# Nanobody designs against ribosome maturation factor RimM

Target, bacterial RimM: MQKREETHEENHYVVIGKILDTYGLGGGLKLQAYLDRKRWKGIRRVYLKRRGGPYVPFELESLKAHGKDQLIVKFAGFDSLEKVKGFKGAKVFLPRKELPSKKRGEYYYFELEGLEVITESGKPLGKVSGVVEQKPYDLLEIDGGKTYIPFVKELVKDVNIEGRKLVVSNILSEL

Starting nanobody, numbered sequentially rather than by an antibody scheme: DVQLQASGGGSVQAGGSLRLSCVASQNILTFEWMGWYRQVPGSQRERVALIFKDIGTYAGSVEGRFTISRDNAKNSIYLQMNNLKPEDSAVYYCRAKRDRSYWGQGTQVTVSS

Co-folded model of the target and the binder:
């Protein structure tokens, strides 16, 4: 028997989108994509979770682009508004193992959390506690917001996911 | 030699805004980075914001409220300070880093309740 309280389901599943509303009368769902929409084309199955419930699989029947960063999706067997009206607001997940392959230099936000931040000369600056999505670049939140580091190649010199370290420019040691 | 002239301080009510300026006597593109620091009496000088090229980084206490920027044609950097709080009251100093650090004279910011 597996101990569920000691293993958070978030450690095995990653949120990849959110159902915003139904779309039409035939079971369409308007979805906010958190992954690049092109990467969704290889995904056959996603998981929805009710509060306090299990991750429930749903097979993707169709995907269509909608606006800038949204999709219209349909789940196999869910072909009417009545069958899908309860899905509004649900978060959409994939297991970590099923995430699309990433290009060199791309990282999922969960991969960055907990990395130890060091300068090129080895000075520790803290740990990544989160990522703040913003324009023109994302920010790495350090030690619960003690400081913020732009996630750009000019300042972030190396990201070692396996070694749990993130190397930054020595410029930041003057902080 | 390098001279930095800071200005734009003053008194303002909580929630108000101020814009600090720092003019360099030399081309600011020759500096590796520039920034703003602040100091209250009896405390060490602390970093507020740093600009590297056009990339700003901030202390957590001012993130989202302050914006550092530069104007290369005017050899200047700026600190736009919005939603000011009494704890932002301090003497503000600009700094430029090249072979060594160069510091401007301070400009006083006072935020009243």
């Amino acid at each position: 028997m597996q101990k569920r309280e000691e293993t958070h389901e978030e450690n095995h599943y990653v949120v990849i989108g959110k159902i915003l509303d139904t779309y039409g009368l035939g079971g369409g769902l308007k979805l906010q994509a958190y992954l690049d929409r092109k990467r969704w084309k290889g995904i056959r199955r996603v998981y929805l979770k009710r509060r306090g419930g299990p991750y429930v699989p749903f097979e993707l029947e169709s995907l269509k682009a909608h606006g800038k960063d949204q999709l219209i999706v349909k789940f196999a067997g869910f072909d009417s508004l009545e069958k899908v009206k309860g899905f509004k607001g649900a978060k959409v997940f994939l297991p970590r193992k099923e995430l699309p392959s990433k290009k060199r230099g791309e990282y999922y936000y969960f991969e960055l959390e907990g990395l130890e931040v060091i300068t090129e000369s080895g000075k520790p600056l803290g740990k990544v506690s989160g990522v703040v999505e913003q324009k023109p670049y994302d920010l790495l939140e350090i030690d619960g917001g003690k400081t913020y580091i732009p996630f750009v190649k000019e300042l972030v010199k190396d990201v070692n996911i396996e070694g749990r370290k993130l190397v930054v420019s020595n410029i930041l040691s003057e902080l | 030699d390098v001279q930095l002239q800071a200005s734009g301080g003053g008194s303002v009510q909580a929630g108000g805004s101020l814009r600090l300026s720092c003019v360099a006597s030399q081309n600011i593109l020759t500096f590796e980075w520039m920034g703003w620091y602040r100091q209250v009496p009896g405390s060490q000088r602390e970093r507020v914001a740093l600009i590297f090229k056009d990339i700003g980084t901030y202390a957590g206490s001012v993130e989202g409220r302050f914006t550092i920027s530069r104007d290369n044609a005017k050899n200047s950097i700026y600190l736009q300070m919005n939603n000011l709080k009494p704890e932002d009251s301090a003497v503000y100093y600009c700094r430029a880093k090249r072979d060594r650090s160069y510091w401007g004279q301070g400009t006083q910011v006072t935020v009243s309740s």

All structures and binding outcomes here were computed, and none was measured.

## CDR2 and the surface around target Pro150

Design 1 was p.Thr57Ile + p.Ala59Thr. Binder Thr57 had hydrogen-bonded to the backbone of target Tyr148 and rested on Pro150, while Ala59 grazed Lys146. With these mutations, the binder was predicted to hold the target more firmly, and this became the parent sequence. Ile57 lost the hydrogen bond but packed against target Pro150, Leu155 and Leu172, a nonpolar patch that probably suited it. Thr59 remained peripheral.

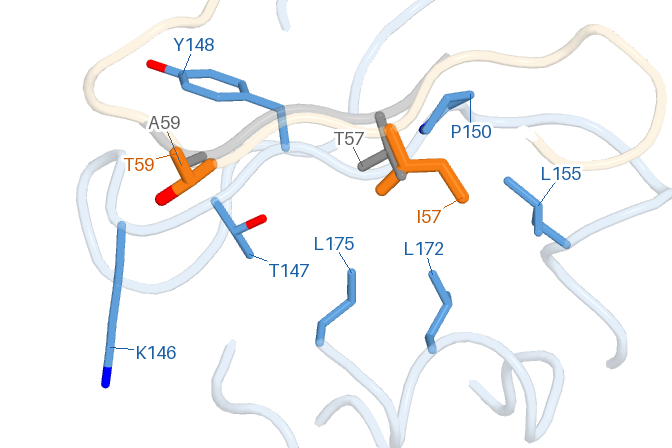
p.Thr57Ile + p.Ala59Thr near target Tyr148, Pro150, Leu155 and Leu172, with old side chains gray, new ones orange and target residues blue. These views use one predicted model apiece and draw its polar contacts as dashes; the discussion ignores those that don't recur across predictions.

Design 2, p.Phe52Arg + p.Ile55His, replaced residues lying against target Glu154, Leu155 and Ile171 (Phe52) and Pro150 and Glu154 (Ile55). Binding was expected to fall sharply. No reliable pose emerged, perhaps because these largely nonpolar sites tolerated polar side chains poorly.

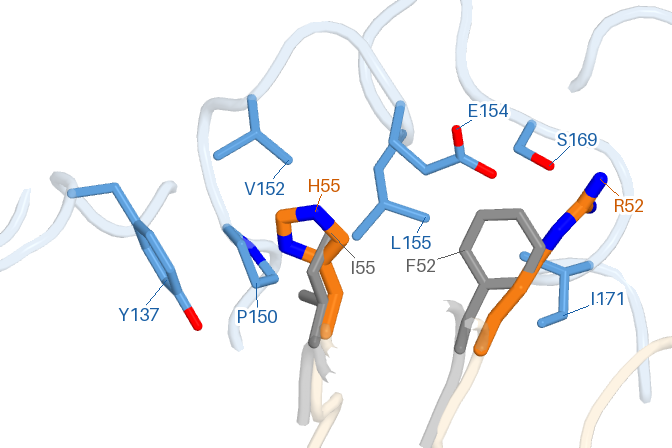
p.Phe52Arg + p.Ile55His beside target Pro150, Glu154, Leu155 and Ile171.

Design 3, p.Phe52Lys + p.Thr59Ala, altered the same ring and the light touch of Thr59 on target Lys146 and Thr147. The model estimated greatly diminished binding and could not place the binder with confidence. Ala59 had been tolerated at the start, so the charge at 52 was the likelier cause.

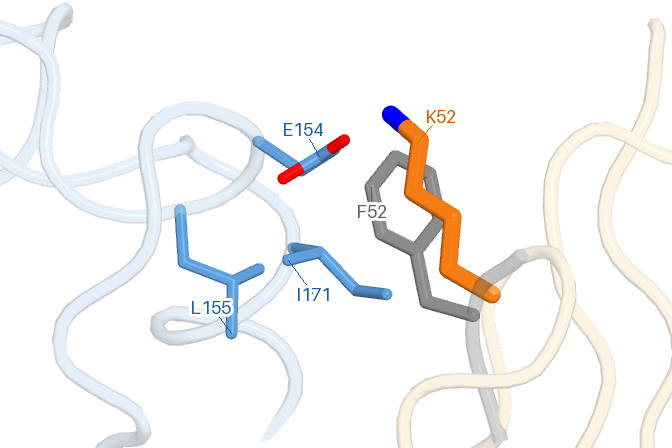
p.Phe52Lys beside target Glu154, Leu155 and Ile171.

Design 4 was p.Ile55Phe + p.Thr59Tyr, where Ile55 had covered target Pro150 and Glu154 and Thr59 had made only glancing contact. It showed a large gain in predicted affinity and became the parent sequence. Phe55 extended to target Tyr137 and Val152, Tyr59 packed on Thr147, and Gly56 gained a backbone hydrogen bond to Tyr137. Broader aromatic packing plausibly outweighed losing the salt bridge from binder Arg95 to target Glu174, though neither mutation was tested alone.

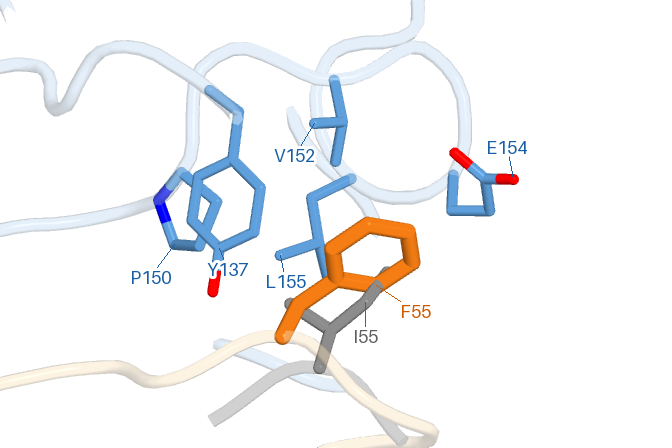
p.Ile55Phe among target Tyr137, Pro150, Val152 and Glu154.

## Along target Tyr137 and Tyr148

Design 5 was p.Tyr58Phe + p.Lys97Asn. Tyr58 had packed on target Tyr148 and shared a backbone hydrogen bond with it, while Lys97 had no stable partner. Binding was predicted to be neither stronger nor weaker, and the parent sequence was kept. Phe58 preserved both interactions, suggesting a dispensable hydroxyl, and Asn97 only brushed target Glu174.

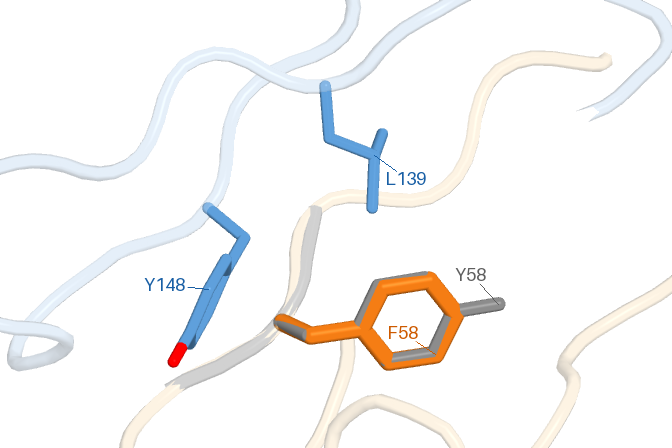
p.Tyr58Phe beside target Leu139 and Tyr148.

Design 6, p.Phe55Ile + p.Tyr59Ala, removed the rings lying on the target's Tyr137–Glu154 patch and on Thr147. The modelled binder held the target far less firmly. Ile55 no longer reached target Tyr137 or Val152, and Ala59 merely skimmed Lys146. New hydrogen bonds to Thr147 apparently could not replace the aromatic packing.

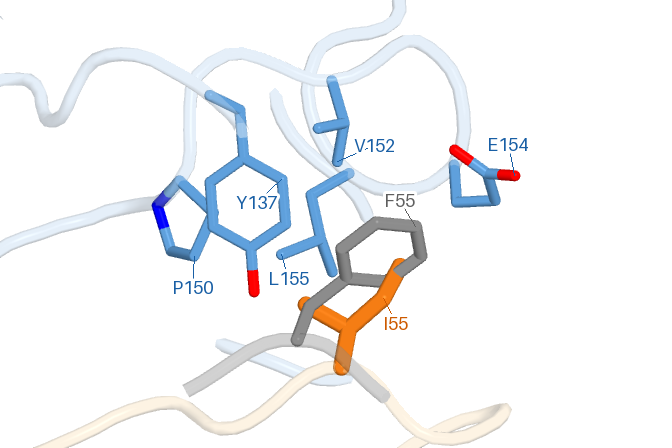
p.Phe55Ile among target Tyr137, Pro150, Val152 and Glu154.

Design 7 was p.Gly56Glu + p.Tyr58Leu, at the residues hydrogen-bonded through their backbones to target Tyr137 and Tyr148, respectively. Predicted binding went down. Both bonds disappeared, as did packing on Tyr148, and the Leu58 backbone bonded to target Thr147 instead. The loop seemed to have shifted to a poorer fit.

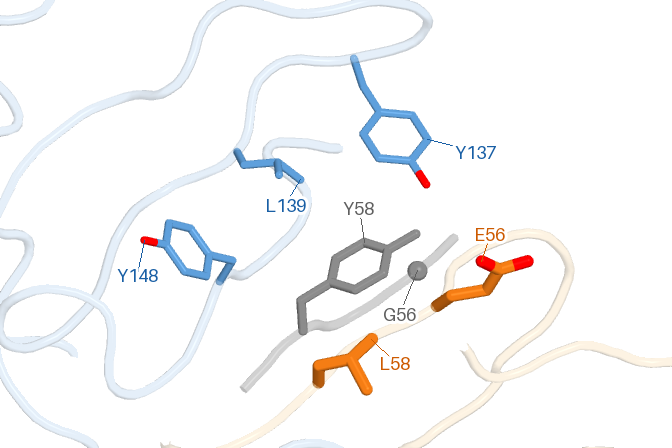
p.Gly56Glu + p.Tyr58Leu near target Tyr137, Leu139 and Tyr148.

Design 8, p.Asp54Leu + p.Gly56Pro, changed a residue that grazed target Tyr137 and the glycine bonded to it. The model predicted much weaker binding. Leu54 added no real packing, and Pro56 lost the hydrogen bond. Proline lacks an amide hydrogen and restricts the backbone, either of which could have mattered.

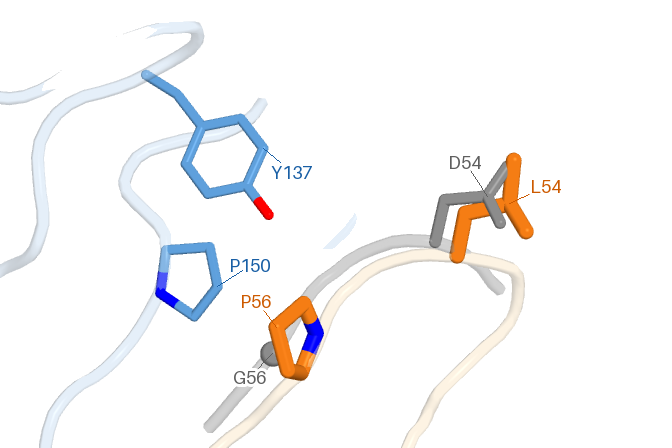
p.Asp54Leu + p.Gly56Pro near target Tyr137 and Pro150.

Design 9, p.Phe52Leu + p.Tyr58Asn, replaced the rings on target Leu155 and Ile171 and on Tyr148. The computed result was a large loss in affinity. Leu52 kept its partners, but Asn58 retained only the backbone bond, and binder Tyr59, Gly60 and Glu63 lost contacts with target Thr147, Gly145 and Leu139. The ring at 58 may have steadied that whole stretch.

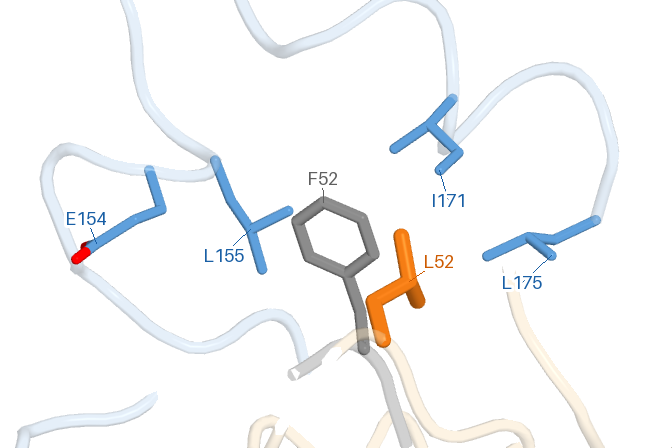
p.Phe52Leu beside target Leu155, Ile171 and Leu175.

Design 10 was p.Trp33Arg + p.Tyr58Ser. Trp33, in CDR1, had lain on target Ile171 and Leu175, and Tyr58 on Tyr148. The predicted effect was far weaker binding. No dependable pose was found, plausibly because two aromatic contacts gave way to polar groups at once.

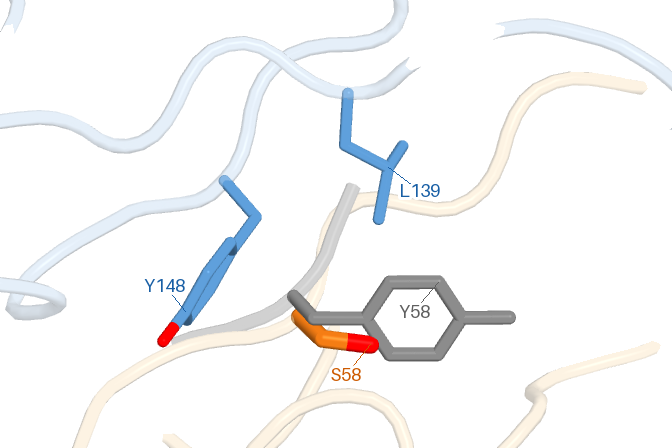
p.Tyr58Ser beside target Leu139 and Tyr148.

Design 11, p.Gly56Val + p.Tyr59Asp, involved the backbone link to target Tyr137 and the packing on Thr147. The binder was predicted to hold far less firmly, and its position was uncertain. Branched valine may have strained the turn, while aspartate offered little packing surface.

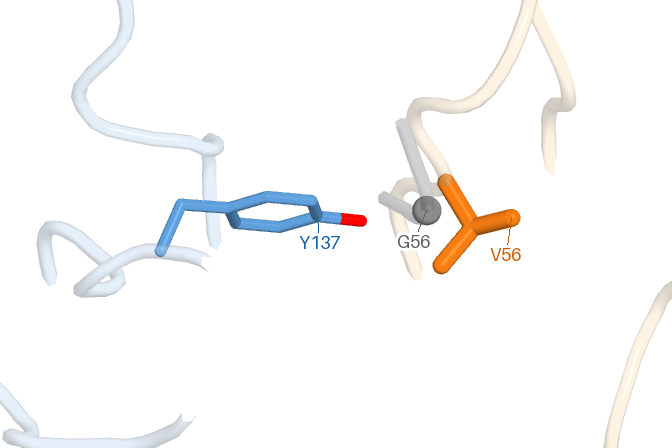
p.Gly56Val beside target Tyr137.

Design 12 was p.Phe55Trp + p.Tyr59Arg. Phe55 had spanned target Tyr137, Pro150, Val152 and Glu154, and Tyr59 had covered Thr147. Computed binding dropped steeply. Trp55 traded Pro150 for Leu155, Gly56 lost its hydrogen bond, and Arg59 only grazed target Lys146. The larger ring may have displaced the loop, although losing Tyr59 could also account for the drop.

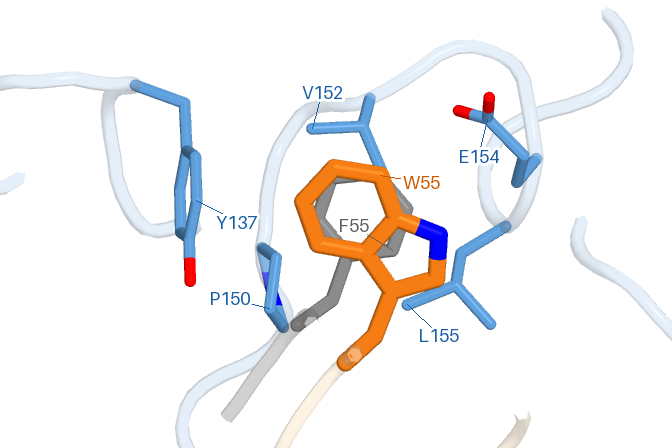
p.Phe55Trp among target Tyr137, Pro150, Val152, Glu154 and Leu155.

Design 13, p.Gly56Pro + p.Tyr58Phe, revisited the contacts with target Tyr137 and Tyr148. The model estimated severely diminished binding. The Tyr137 bond vanished, and Phe58 kept its backbone bond but not its packing. Since Phe58 had been tolerated in design 5, proline was probably responsible.

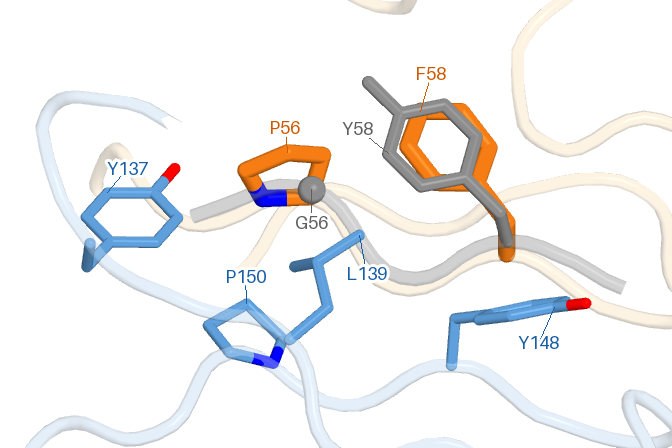
p.Gly56Pro + p.Tyr58Phe near target Tyr137, Tyr148 and Pro150.

Design 14, p.Gly56Pro + p.Tyr58Asn, altered those same two contacts. It gave a large loss in predicted affinity. Pro56 again lacked the Tyr137 bond, and Phe55 came away from target Pro150. As in design 9, Asn58 coincided with binder Gly60 and Glu63 losing contacts, again suggesting a supporting role for the ring.

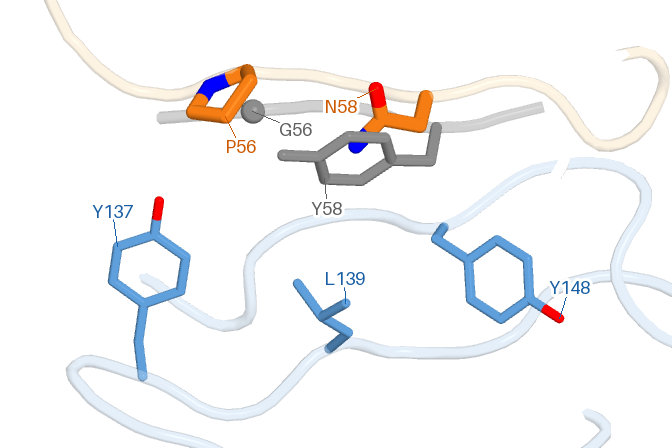
p.Gly56Pro + p.Tyr58Asn near target Tyr137, Leu139 and Tyr148.

## Target Ile171 to Leu175 and the adjoining patch

Design 15 was p.Trp33Phe + p.Leu50Ala. Both old residues had touched target Leu175, and Trp33 also Ile171. The expected effect was stronger binding, and this became the parent sequence. Phe33 packed on target Glu174 and Leu175, and Ala50 still met Leu175. Binder Tyr59 now reached Leu175 too, Ile57 regained Leu155, and Arg95 bonded to the Glu174 backbone. Together, the smaller side chains may have let the target's terminal residues settle closer.

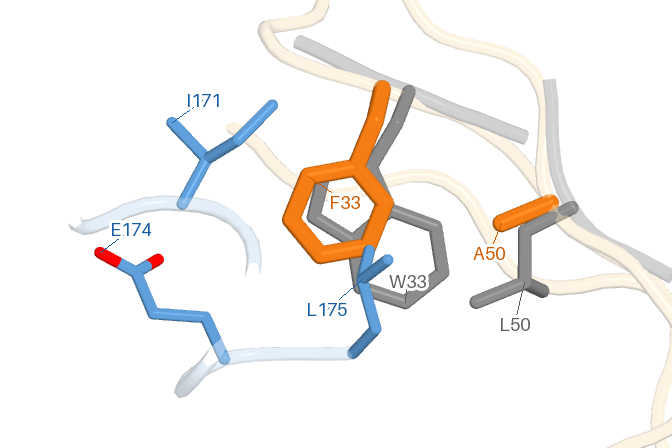
p.Trp33Phe + p.Leu50Ala near target Ile171, Glu174 and Leu175.

Design 16 was p.Phe55Leu + p.Tyr59Arg. Phe55 had occupied the target's Tyr137–Glu154 patch, and Tyr59 had bridged Thr147 and Leu175. The binder was predicted to hold less firmly. Leu55 kept every partner and added target Leu155, whereas Arg59 only brushed Lys146 and Thr147, and Gly60 lost its bond to target Gly145. This pointed to position 59 without isolating it.

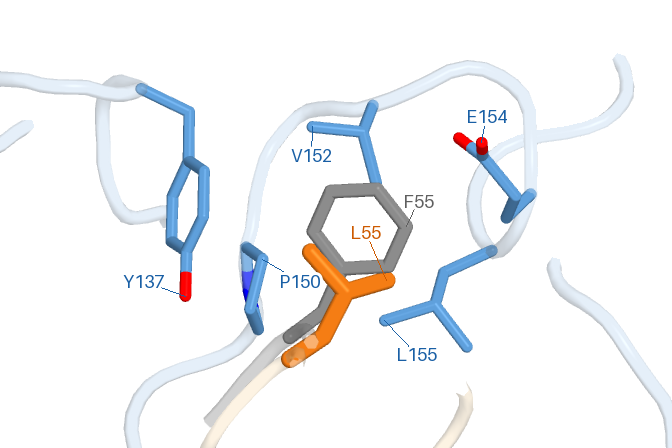
p.Phe55Leu among target Tyr137, Pro150, Val152, Glu154 and Leu155.

Design 17 was p.Glu32Asn + p.Phe52Tyr. Glu32 had packed on target Ile171 near the like-charged Glu174, and Phe52 on Glu154, Leu155 and Ile171. Predicted binding stayed about flat, and the parent sequence was retained. Tyr52 kept Leu155 and Ile171, while Asn32 barely reached Ile171. Relief of repulsion may have been offset by lost packing.

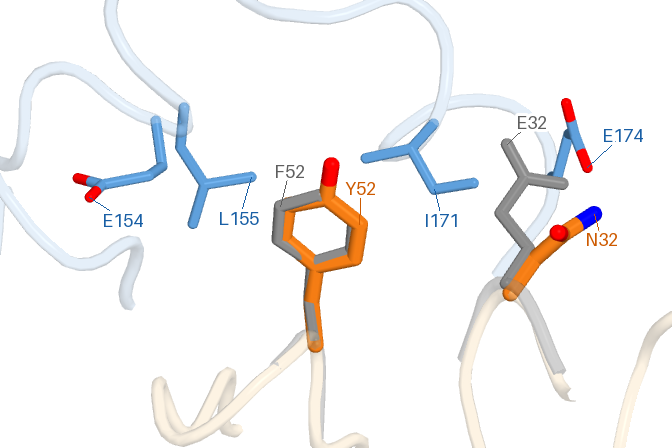
p.Glu32Asn + p.Phe52Tyr near target Leu155, Ile171 and Glu174.

Design 18, p.Phe52Thr + p.Asp54Tyr, changed the ring on target Leu155 and Ile171 and the aspartate at the edge of Tyr137. The model predicted far weaker binding and gave no trustworthy pose. Threonine was probably too small to replace the ring, though Tyr54 may have contributed.

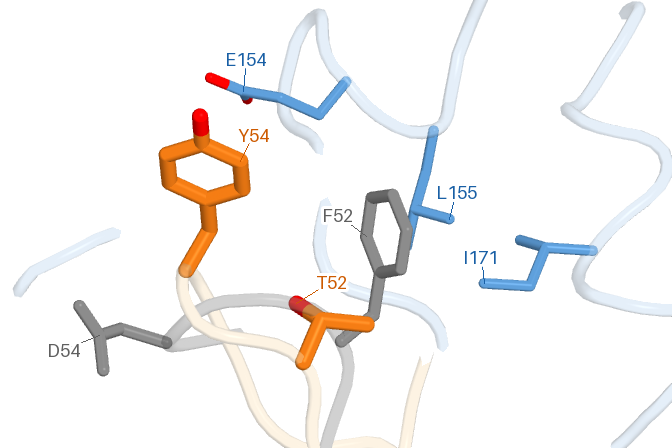
p.Phe52Thr + p.Asp54Tyr near target Glu154, Leu155 and Ile171.

## The interface as a whole

Design 15 was the best overall, with a confidently modelled interface and far stronger predicted binding than the start. It carried p.Trp33Phe + p.Leu50Ala + p.Ile55Phe + p.Thr57Ile + p.Ala59Tyr.

Final sequence: DVQLQASGGGSVQAGGSLRLSCVASQNILTFEFMGWYRQVPGSQRERVAAIFKDFGIYYGSVEGRFTISRDNAKNSIYLQMNNLKPEDSAVYYCRAKRDRSYWGQGTQVTVSS

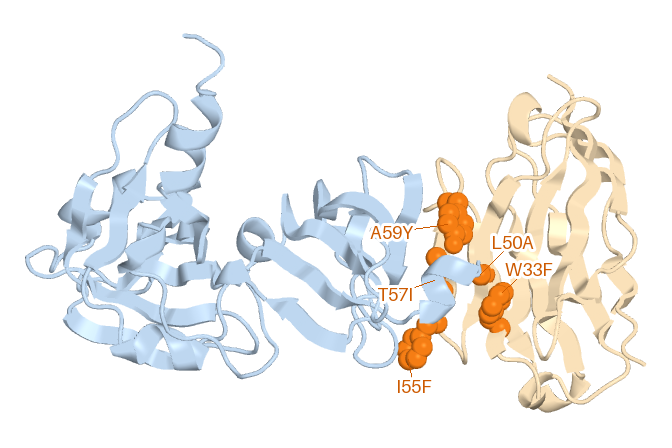
The whole final complex, with the target pale blue, the binder pale orange and side chains that differ from the start as orange spheres.

The predictions favored a largely aromatic, nonpolar CDR2. Binder position 52 suited Phe or Tyr against target Leu155 and Ile171, position 55 suited Phe across Tyr137, Pro150 and Val152, and position 57 suited Ile between Pro150 and Leu172. Tyr or Phe at 58 lay on target Tyr148, and Tyr59 covered Thr147 and Leu175. Backbone hydrogen bonds from binder Gly56, Tyr58 and Gly60 supported this packing, while Phe33 with a small Ala50 accommodated target Leu175.

Because mutations came in pairs, individual preferences remained inferences. The predictions argued against replacing Gly56, especially with proline, against nonaromatic residues at 52 or 58, and against trading the rings at 33 or 59 for charged side chains.